# Minibinder design against NatC

The target was the eukaryotic N-terminal methionine N(alpha)-acetyltransferase NatC.

Target sequence: MSQSPITYVPYENEHQLPAIIRLIENDLSEPYSVYTYRYFIHNWPHLCFLAMDKETCVGVIICKLDPHKDRQRGYIAMLAVAKDYRKRAIGSTLVEKAVHAMKKEKADEVVLETEFTNLGALGLYQRLGFIKDKRLYRYYLNGVDAFRLKLFCRTMVKD

Starting binder sequence: MTPEEIFESMSDEDKGAVLQFFLQLKRLGFDLDNMSEKSFEVLKEVLEMMLEDYQKNGKIELN

Predicted structure:
């Protein structure tokens, strides 16, 4: 009756990519190409985490961390959780791990975009402290608006 | 062989796949004119993977 525990690991090698791509495609979002995900993962492998049920990858988060103006901006490019594993806080845990890793690398903020009607994603991120930063008109190719969500990591006090 | 030379040698379908990759990067906020050296090196590696896939399979697979 009890569920097996979920373990969380960083990305380690390209043998993990097929499972990552399958998760993203099954999420019915417009997927990025495998080359786009490789670009993120090769630049920021330590910001990519997998949720594992034993040997099975059941969730993934893919991020980047780049300078933006005079600060460091984390970005969540993709968060996907297998349909049968939803409502087990896997998505929230993946976000927390990625944000923690980005904060260790001095991120000042973390941002992402999601469809403005995606109430599940909006709720998940808002519970984690993200706020609506702006609405992006016809952001997606299908003409759907997005919300940009932003988490402020900290305010530095100058000496 | 330069990325431009590789691009010009491709079929229209494969050129579309390469352009889609760059459009996806642009959508994600990358400024291709002001990339860091590390990000540029990774971009080169990904483009080389695309070339290997093209030579091996006769096309570029996006998924």

All structures and changes in binding were computed, not measured.

## Helices 2 and 3 against the target's aromatic residues

The first step was F21L, in helix 2 of the binder, where Phe21 rested against the target's Tyr35 and Thr36. The variant ranked about level with the starting design and was not kept. Leucine reached the same residues, suggesting that a smaller hydrophobic side chain could serve in this background.

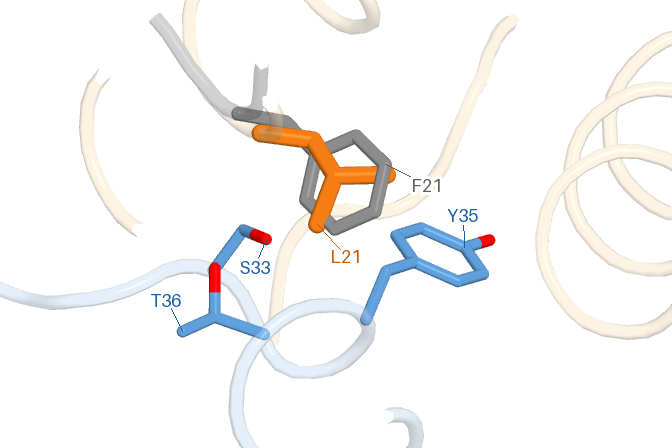
F21L beside target Ser33, Tyr35 and Thr36, with the old side chain in gray, the new one in orange and target residues in blue. Only one of the repeated predictions is pictured each time, with dashes for its possible hydrogen bonds; the discussion ignores those that don't recur across predictions.

The next step combined S39P and I60E. Binder Ser39, in helix 3, hydrogen-bonded to target Asn43, while loop residue Ile60 grazed target Tyr35. The predicted effect was strongly negative, and the pair was dropped. No reliable bound arrangement emerged. Proline lacks serine's hydroxyl and can disturb a helix, but the new charge at position 60 could also have been responsible.

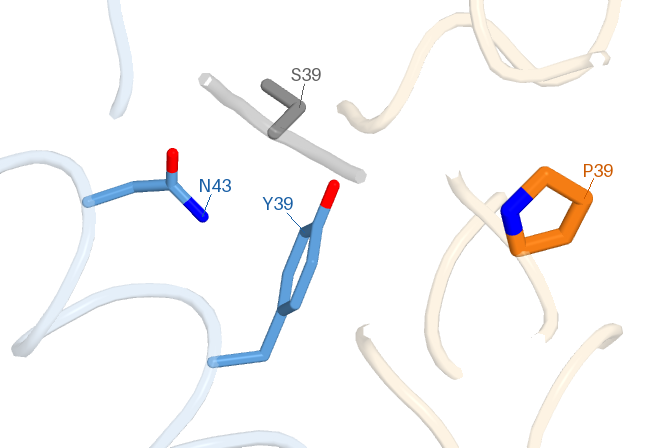
S39P near target Tyr39 and Asn43, with the variant laid onto the earlier design's pose.

V46A shortened a helix 3 side chain that sat among the target's Tyr35, Arg38 and Tyr39. This design ranked lower, so valine stayed. Alanine reached only Tyr39, and the binder also lost the Ser39 bond to target Asn43 and the Val42 contact with target His42. New contacts with target Lys64, Asp66 and Ala77 apparently did not make up for the looser fit of helix 3.

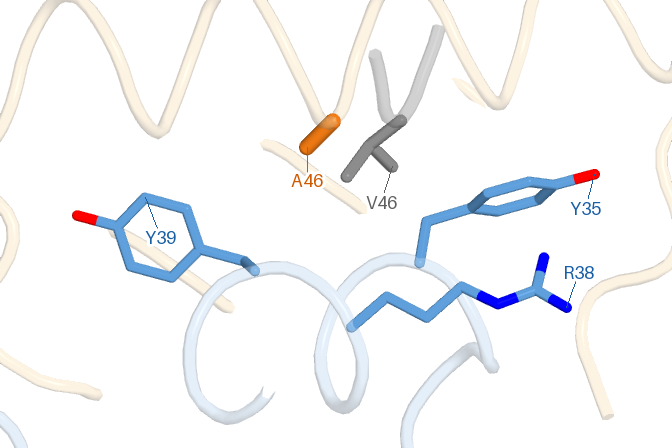
V46A with target Tyr35, Arg38 and Tyr39.

## The start of helix 3 and the C-terminal loop

S39Q and E61P replaced the binder serine that bonded to target Asn43 and a loop glutamate that only brushed target Tyr35. The predicted effect was positive, and this became the best design so far. Gln39 hydrogen-bonded to target Asp66, Pro61 stayed at the fringe of Tyr35, and binder Gln24 lost a hydrogen bond to target Ser33. Glutamine's longer reach may have helped, as may a loop stiffened by proline; neither mutation was tested alone.

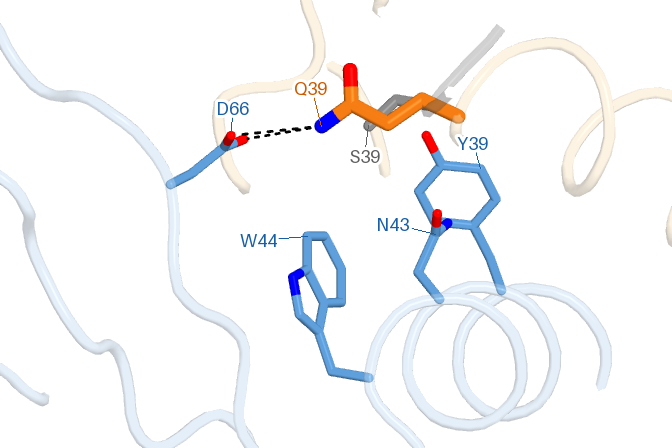
S39Q among target Tyr39, Asn43, Trp44 and Asp66.

L62M followed in the same loop. Binder Leu62 had originally lain along target Ser33, Val34 and Tyr35, but made no consistent contact in the best design so far. The ranking was essentially unchanged, and leucine remained. Methionine found no lasting partner either, which probably explains why the exchange mattered so little.

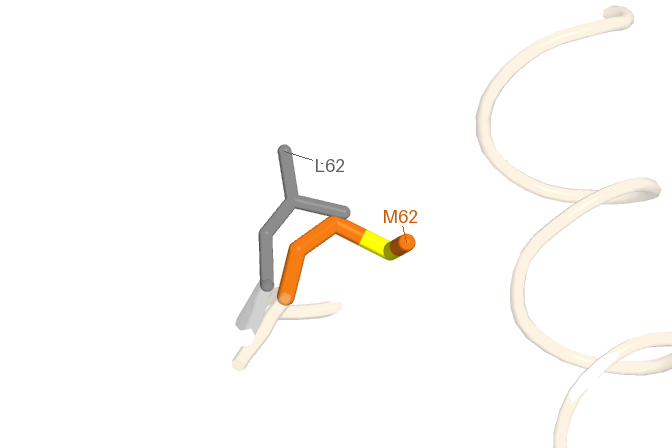
L62M, with no target residue close enough to be drawn.

## The hydrophobic center

One step paired L28M with K38L. Binder Leu28 nestled against target Tyr32, Phe40 and Tyr75, with its backbone hydrogen-bonded to target Lys64. Binder Lys38 lay against target Asn43 and bonded to its backbone. The pair ranked far lower than the best design so far and was discarded. Met28 traded Tyr32 for target Thr36 and Tyr37, Leu38 had no stable partner, and the backbone of binder Arg27 gained a bond to target Tyr139. Either the shifted packing or the lost hold on Asn43, which leucine's side chain cannot hydrogen-bond to, could explain the drop.

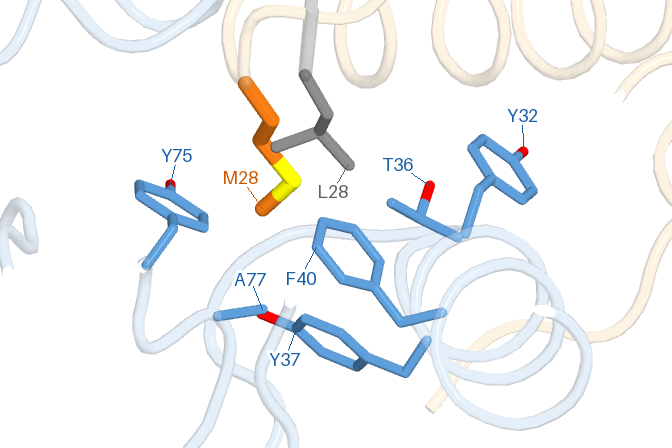
L28M with target Tyr32, Thr36, Tyr37, Phe40, Tyr75 and Ala77.

F21L was then tried on the design carrying S39Q and E61P, where binder Phe21 still met target Tyr35 and Thr36. This time the predicted effect was strongly negative, and phenylalanine was retained. The binder could not be placed with confidence, so contacts do not explain the difference from the first step. Tolerance of a mutation in one background evidently need not carry over to another.

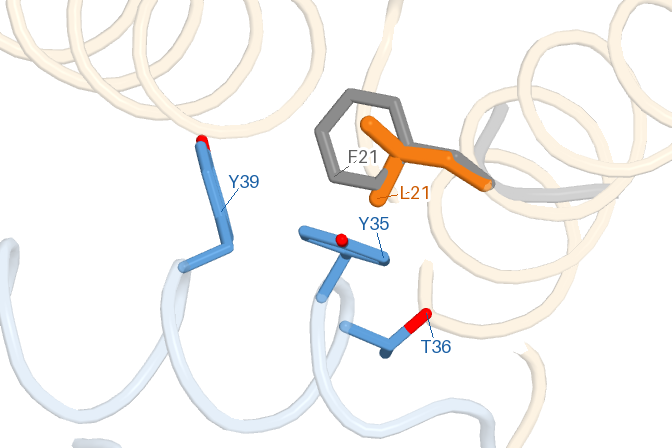
F21L near target Tyr35, Thr36 and Tyr39.

V42A and L43R changed neighbors in helix 3. Val42 touched the target's Tyr39, His42 and Asn43, and Leu43 also leaned on Tyr39. The variant ranked far lower and was set aside. Ala42 kept only Tyr39, which Arg43 hardly reached. Binder Lys38 let go of target Asn43, although binder Phe21 gained contact with Tyr39. Removing nonpolar cover from this tyrosine while placing a charge nearby was probably costly, but the two effects cannot be separated.

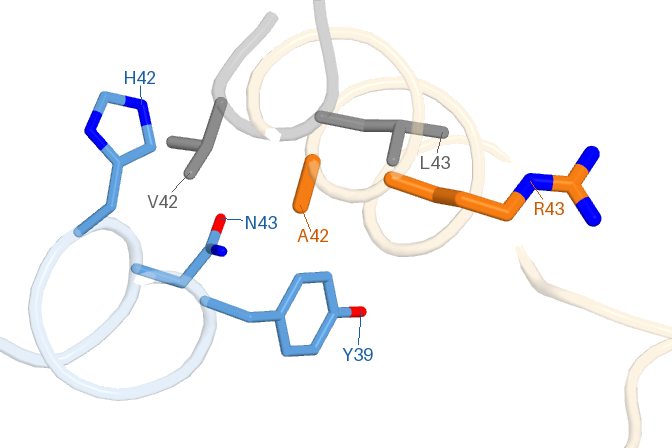
V42A and L43R beside target Tyr39, His42 and Asn43.

In helix 2, L25F and L28M replaced one leucine that contacted target Tyr39 and another that met target Tyr32, Phe40, Tyr75 and Lys64. A large negative effect was predicted, and both leucines stayed. There was no trustworthy model of the complex to inspect. Phenylalanine may have crowded Tyr39, or methionine may have fitted less well than branched leucine. Both designs containing L28M fared badly, but each carried another mutation.

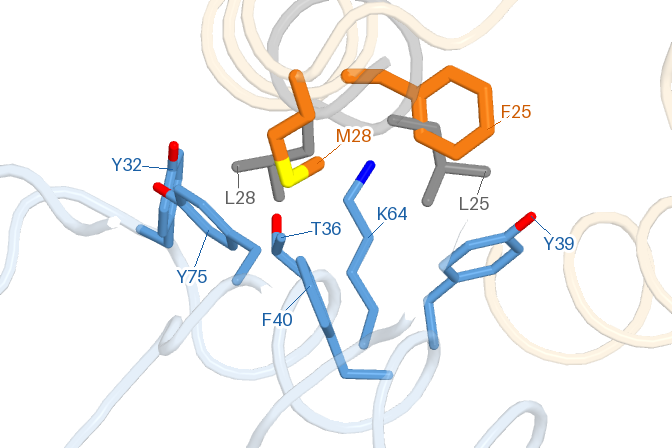
L25F and L28M with target Tyr32, Thr36, Tyr39, Phe40, Lys64 and Tyr75.

## The edge of helix 2 and the valines of helix 3

R27K altered a binder arginine that formed a salt bridge with target Glu30 and lay against target Tyr139. The predicted effect was neutral, and the mutation was not adopted. Lysine preserved the positive charge and the Tyr139 contact but not the salt bridge, which suggests that the bridge contributed little.

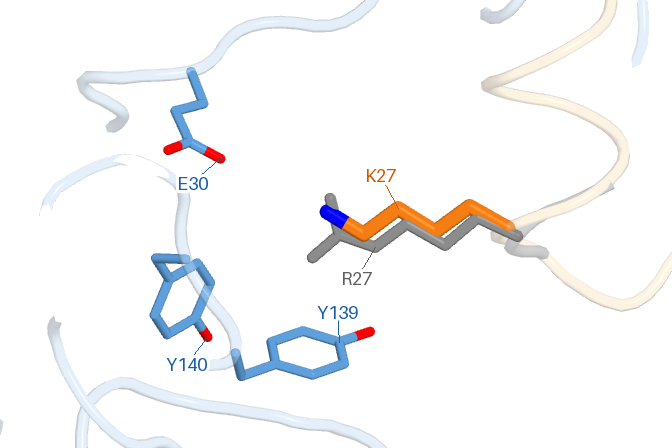
R27K near target Glu30, Tyr139 and Tyr140.

V46I came together with P61D. Binder Val46 sat among target Tyr35, Arg38 and Tyr39, while Pro61 skimmed Tyr35. The result ranked alongside the best design so far without replacing it. Ile46 kept valine's partners and Asp61 remained peripheral. Hydrogen bonds returned between binder Gln24 and target Ser33, and between the backbones of binder Leu62 and target Val34. Position 46 seemed to have room for a slightly larger branched side chain.

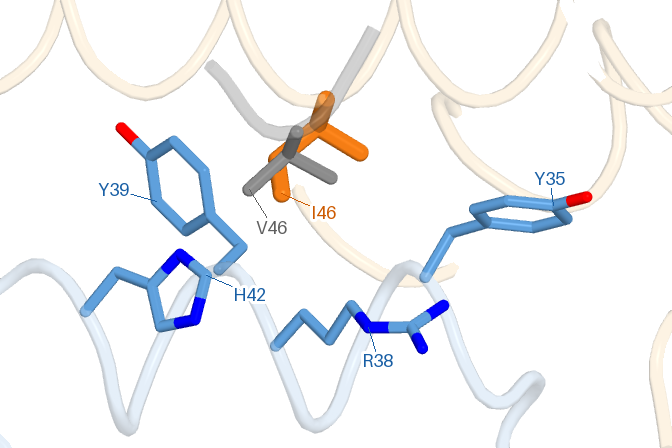
V46I with target Tyr35, Arg38, Tyr39 and His42.

V42I made the same substitution at the binder valine facing target Tyr39, His42 and Asn43. It ranked lower and was not carried forward. Isoleucine touched the same residues, so the contacts offer no clear explanation. The space here may simply have been too tight for an extra carbon.

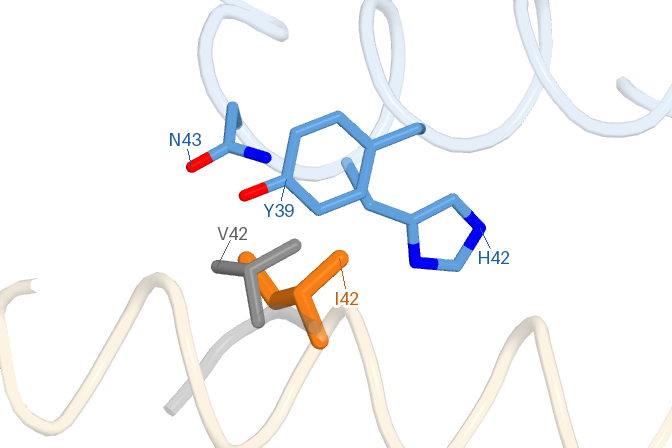
V42I against target Tyr39, His42 and Asn43.

## The loop after helix 2

F30V replaced a binder loop phenylalanine. It had initially touched target Tyr39, Phe40, Trp44 and Lys64, but in the best design so far it met only Tyr39. The variant ranked higher and became the new best design so far. Val30 contacted both Tyr39 and Phe40, binder Gln24 settled against target Thr36, and binder Leu28 lost its backbone bond to target Lys64. The compact side chain may have let the loop and helix 2 sit more snugly on the aromatic surface.

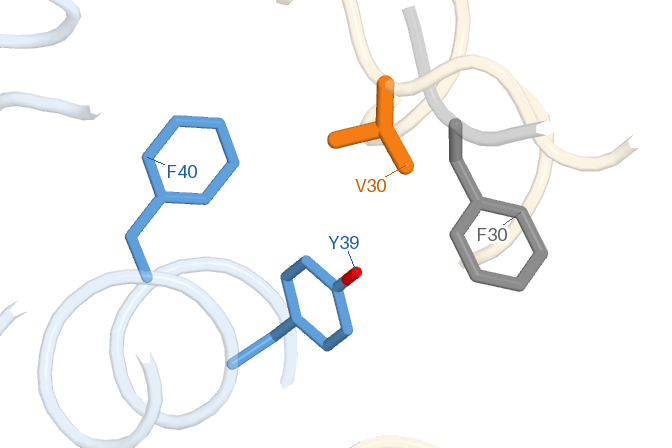
F30V beside target Tyr39 and Phe40.

## Helix 3 and its flanking loops

M49E put an acidic residue in helix 3, where methionine had rested on target Arg38. The ranking hardly moved, and methionine was kept. Glu49 formed a salt bridge with Arg38 but also came close to the target's Glu14. Attraction to one and repulsion from the other may have cancelled.

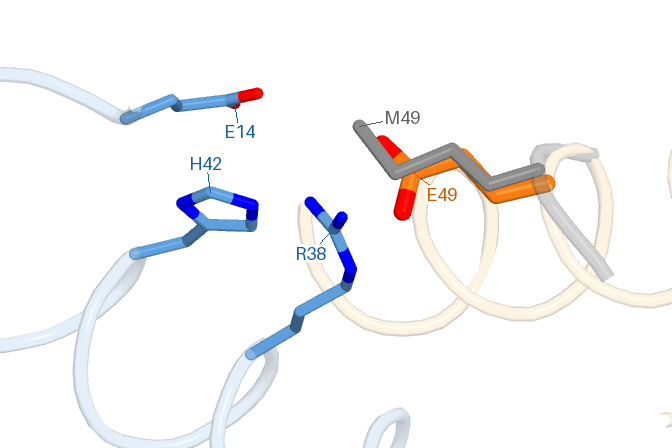
M49E with target Glu14, Arg38 and His42.

V46I was next made alone, with binder Val46 still touching target Tyr35, Arg38 and Tyr39. Its predicted effect was neutral, leaving the best design so far in place. Isoleucine held the same partners, while binder Met49 gained contact with target Tyr35 and binder Leu43 lost contact with target Tyr39. The added bulk appeared to redistribute the packing without improving it.

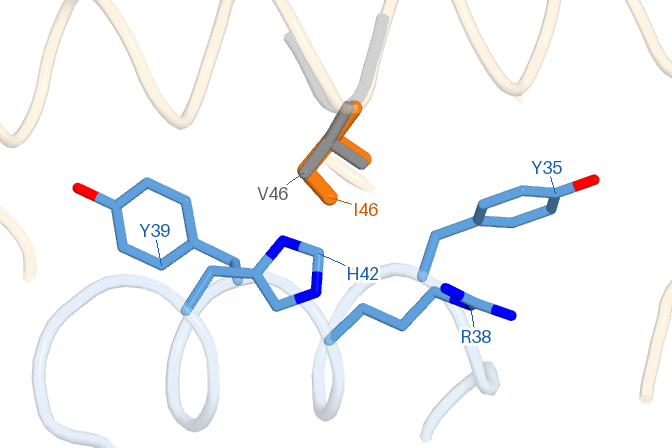
V46I among target Tyr35, Arg38, Tyr39 and His42.

G29A and N63E changed two binder loops. Gly29 made only glancing contact with target Lys64, and Asn63 lay against target Glu25 and hydrogen-bonded to it. This pair ranked about the same and was not retained. The Ala29 backbone bonded to Lys64, which binder Val30 now also touched, while Glu63 scarcely reached Glu25, plausibly because like charges repel. A gain in one loop may have offset a loss in the other.

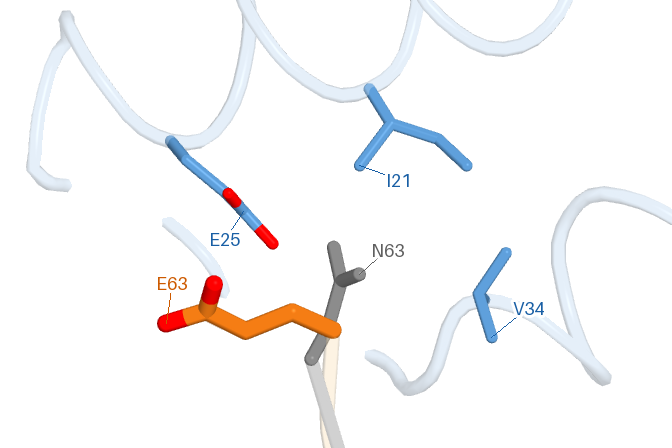
N63E near target Ile21, Glu25 and Val34.

V46Y placed an aromatic ring where the binder's valine met target Tyr35, Arg38 and Tyr39. The predicted effect was strongly negative, and valine stayed. Tyr46 kept Arg38 and Tyr39 but left Tyr35, instead touching and hydrogen-bonding to target His42. Binder Lys38 lost its hold on target Asn43, although binder Val30 and Met49 gained contacts with target Lys64 and Tyr35, respectively. The ring was probably too large for the site and disturbed the seating of helix 3.

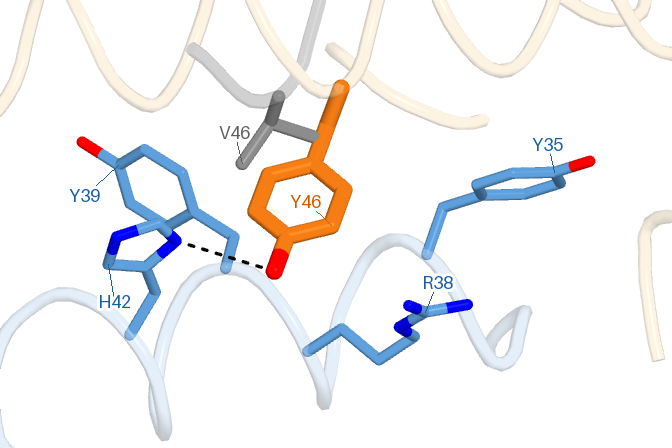
V46Y with target Tyr35, Arg38, Tyr39 and His42.

## The whole interface

The best design overall carried F30V, S39Q and E61P. It ranked far higher than the starting design, and its interface was predicted with confidence.

Final binder sequence: MTPEEIFESMSDEDKGAVLQFFLQLKRLGVDLDNMSEKQFEVLKEVLEMMLEDYQKNGKIPLN

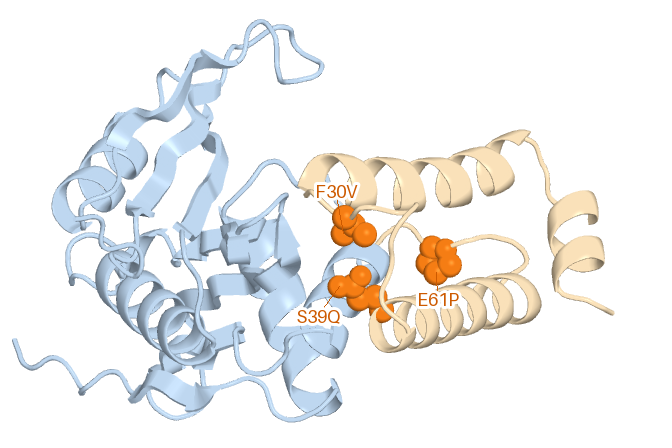
The final complex, with the target in pale blue, the binder in pale orange and the side chains that differ from the start as orange spheres.

The predictions favored a closely fitted hydrophobic face over the target's Tyr32, Tyr35, Tyr39 and Phe40. Binder Phe21, Leu25 and Leu28 supplied it from helix 2, Val30 and Met35 from the loop, and Val42, Leu43, Val46 and Met50 from helix 3. Size mattered: valine was preferred to phenylalanine at position 30 and to isoleucine at 42, while 46 accepted valine or isoleucine. Phenylalanine was the safer choice at 21.

Around that center, the favored design used polar side chains. Binder Gln24 bonded to target Ser33 and Thr36, Lys38 to target Asn43, Gln39 to target Asp66, and Asp53 to target Tyr35, although Gln24 and Asp53 were never varied. Binder positions 27, 49 and 62 tolerated the replacements tried.

The predictions argued against alanine or tyrosine at binder position 46. They also disfavored S39P with I60E, V42A with L43R, and L28M with either K38L or L25F, though no single mutation in those pairs could be blamed. An added hydrogen bond or salt bridge did not reliably raise the ranking, so the predictions favored preserving the nonpolar fit around target Tyr35 and Tyr39 first.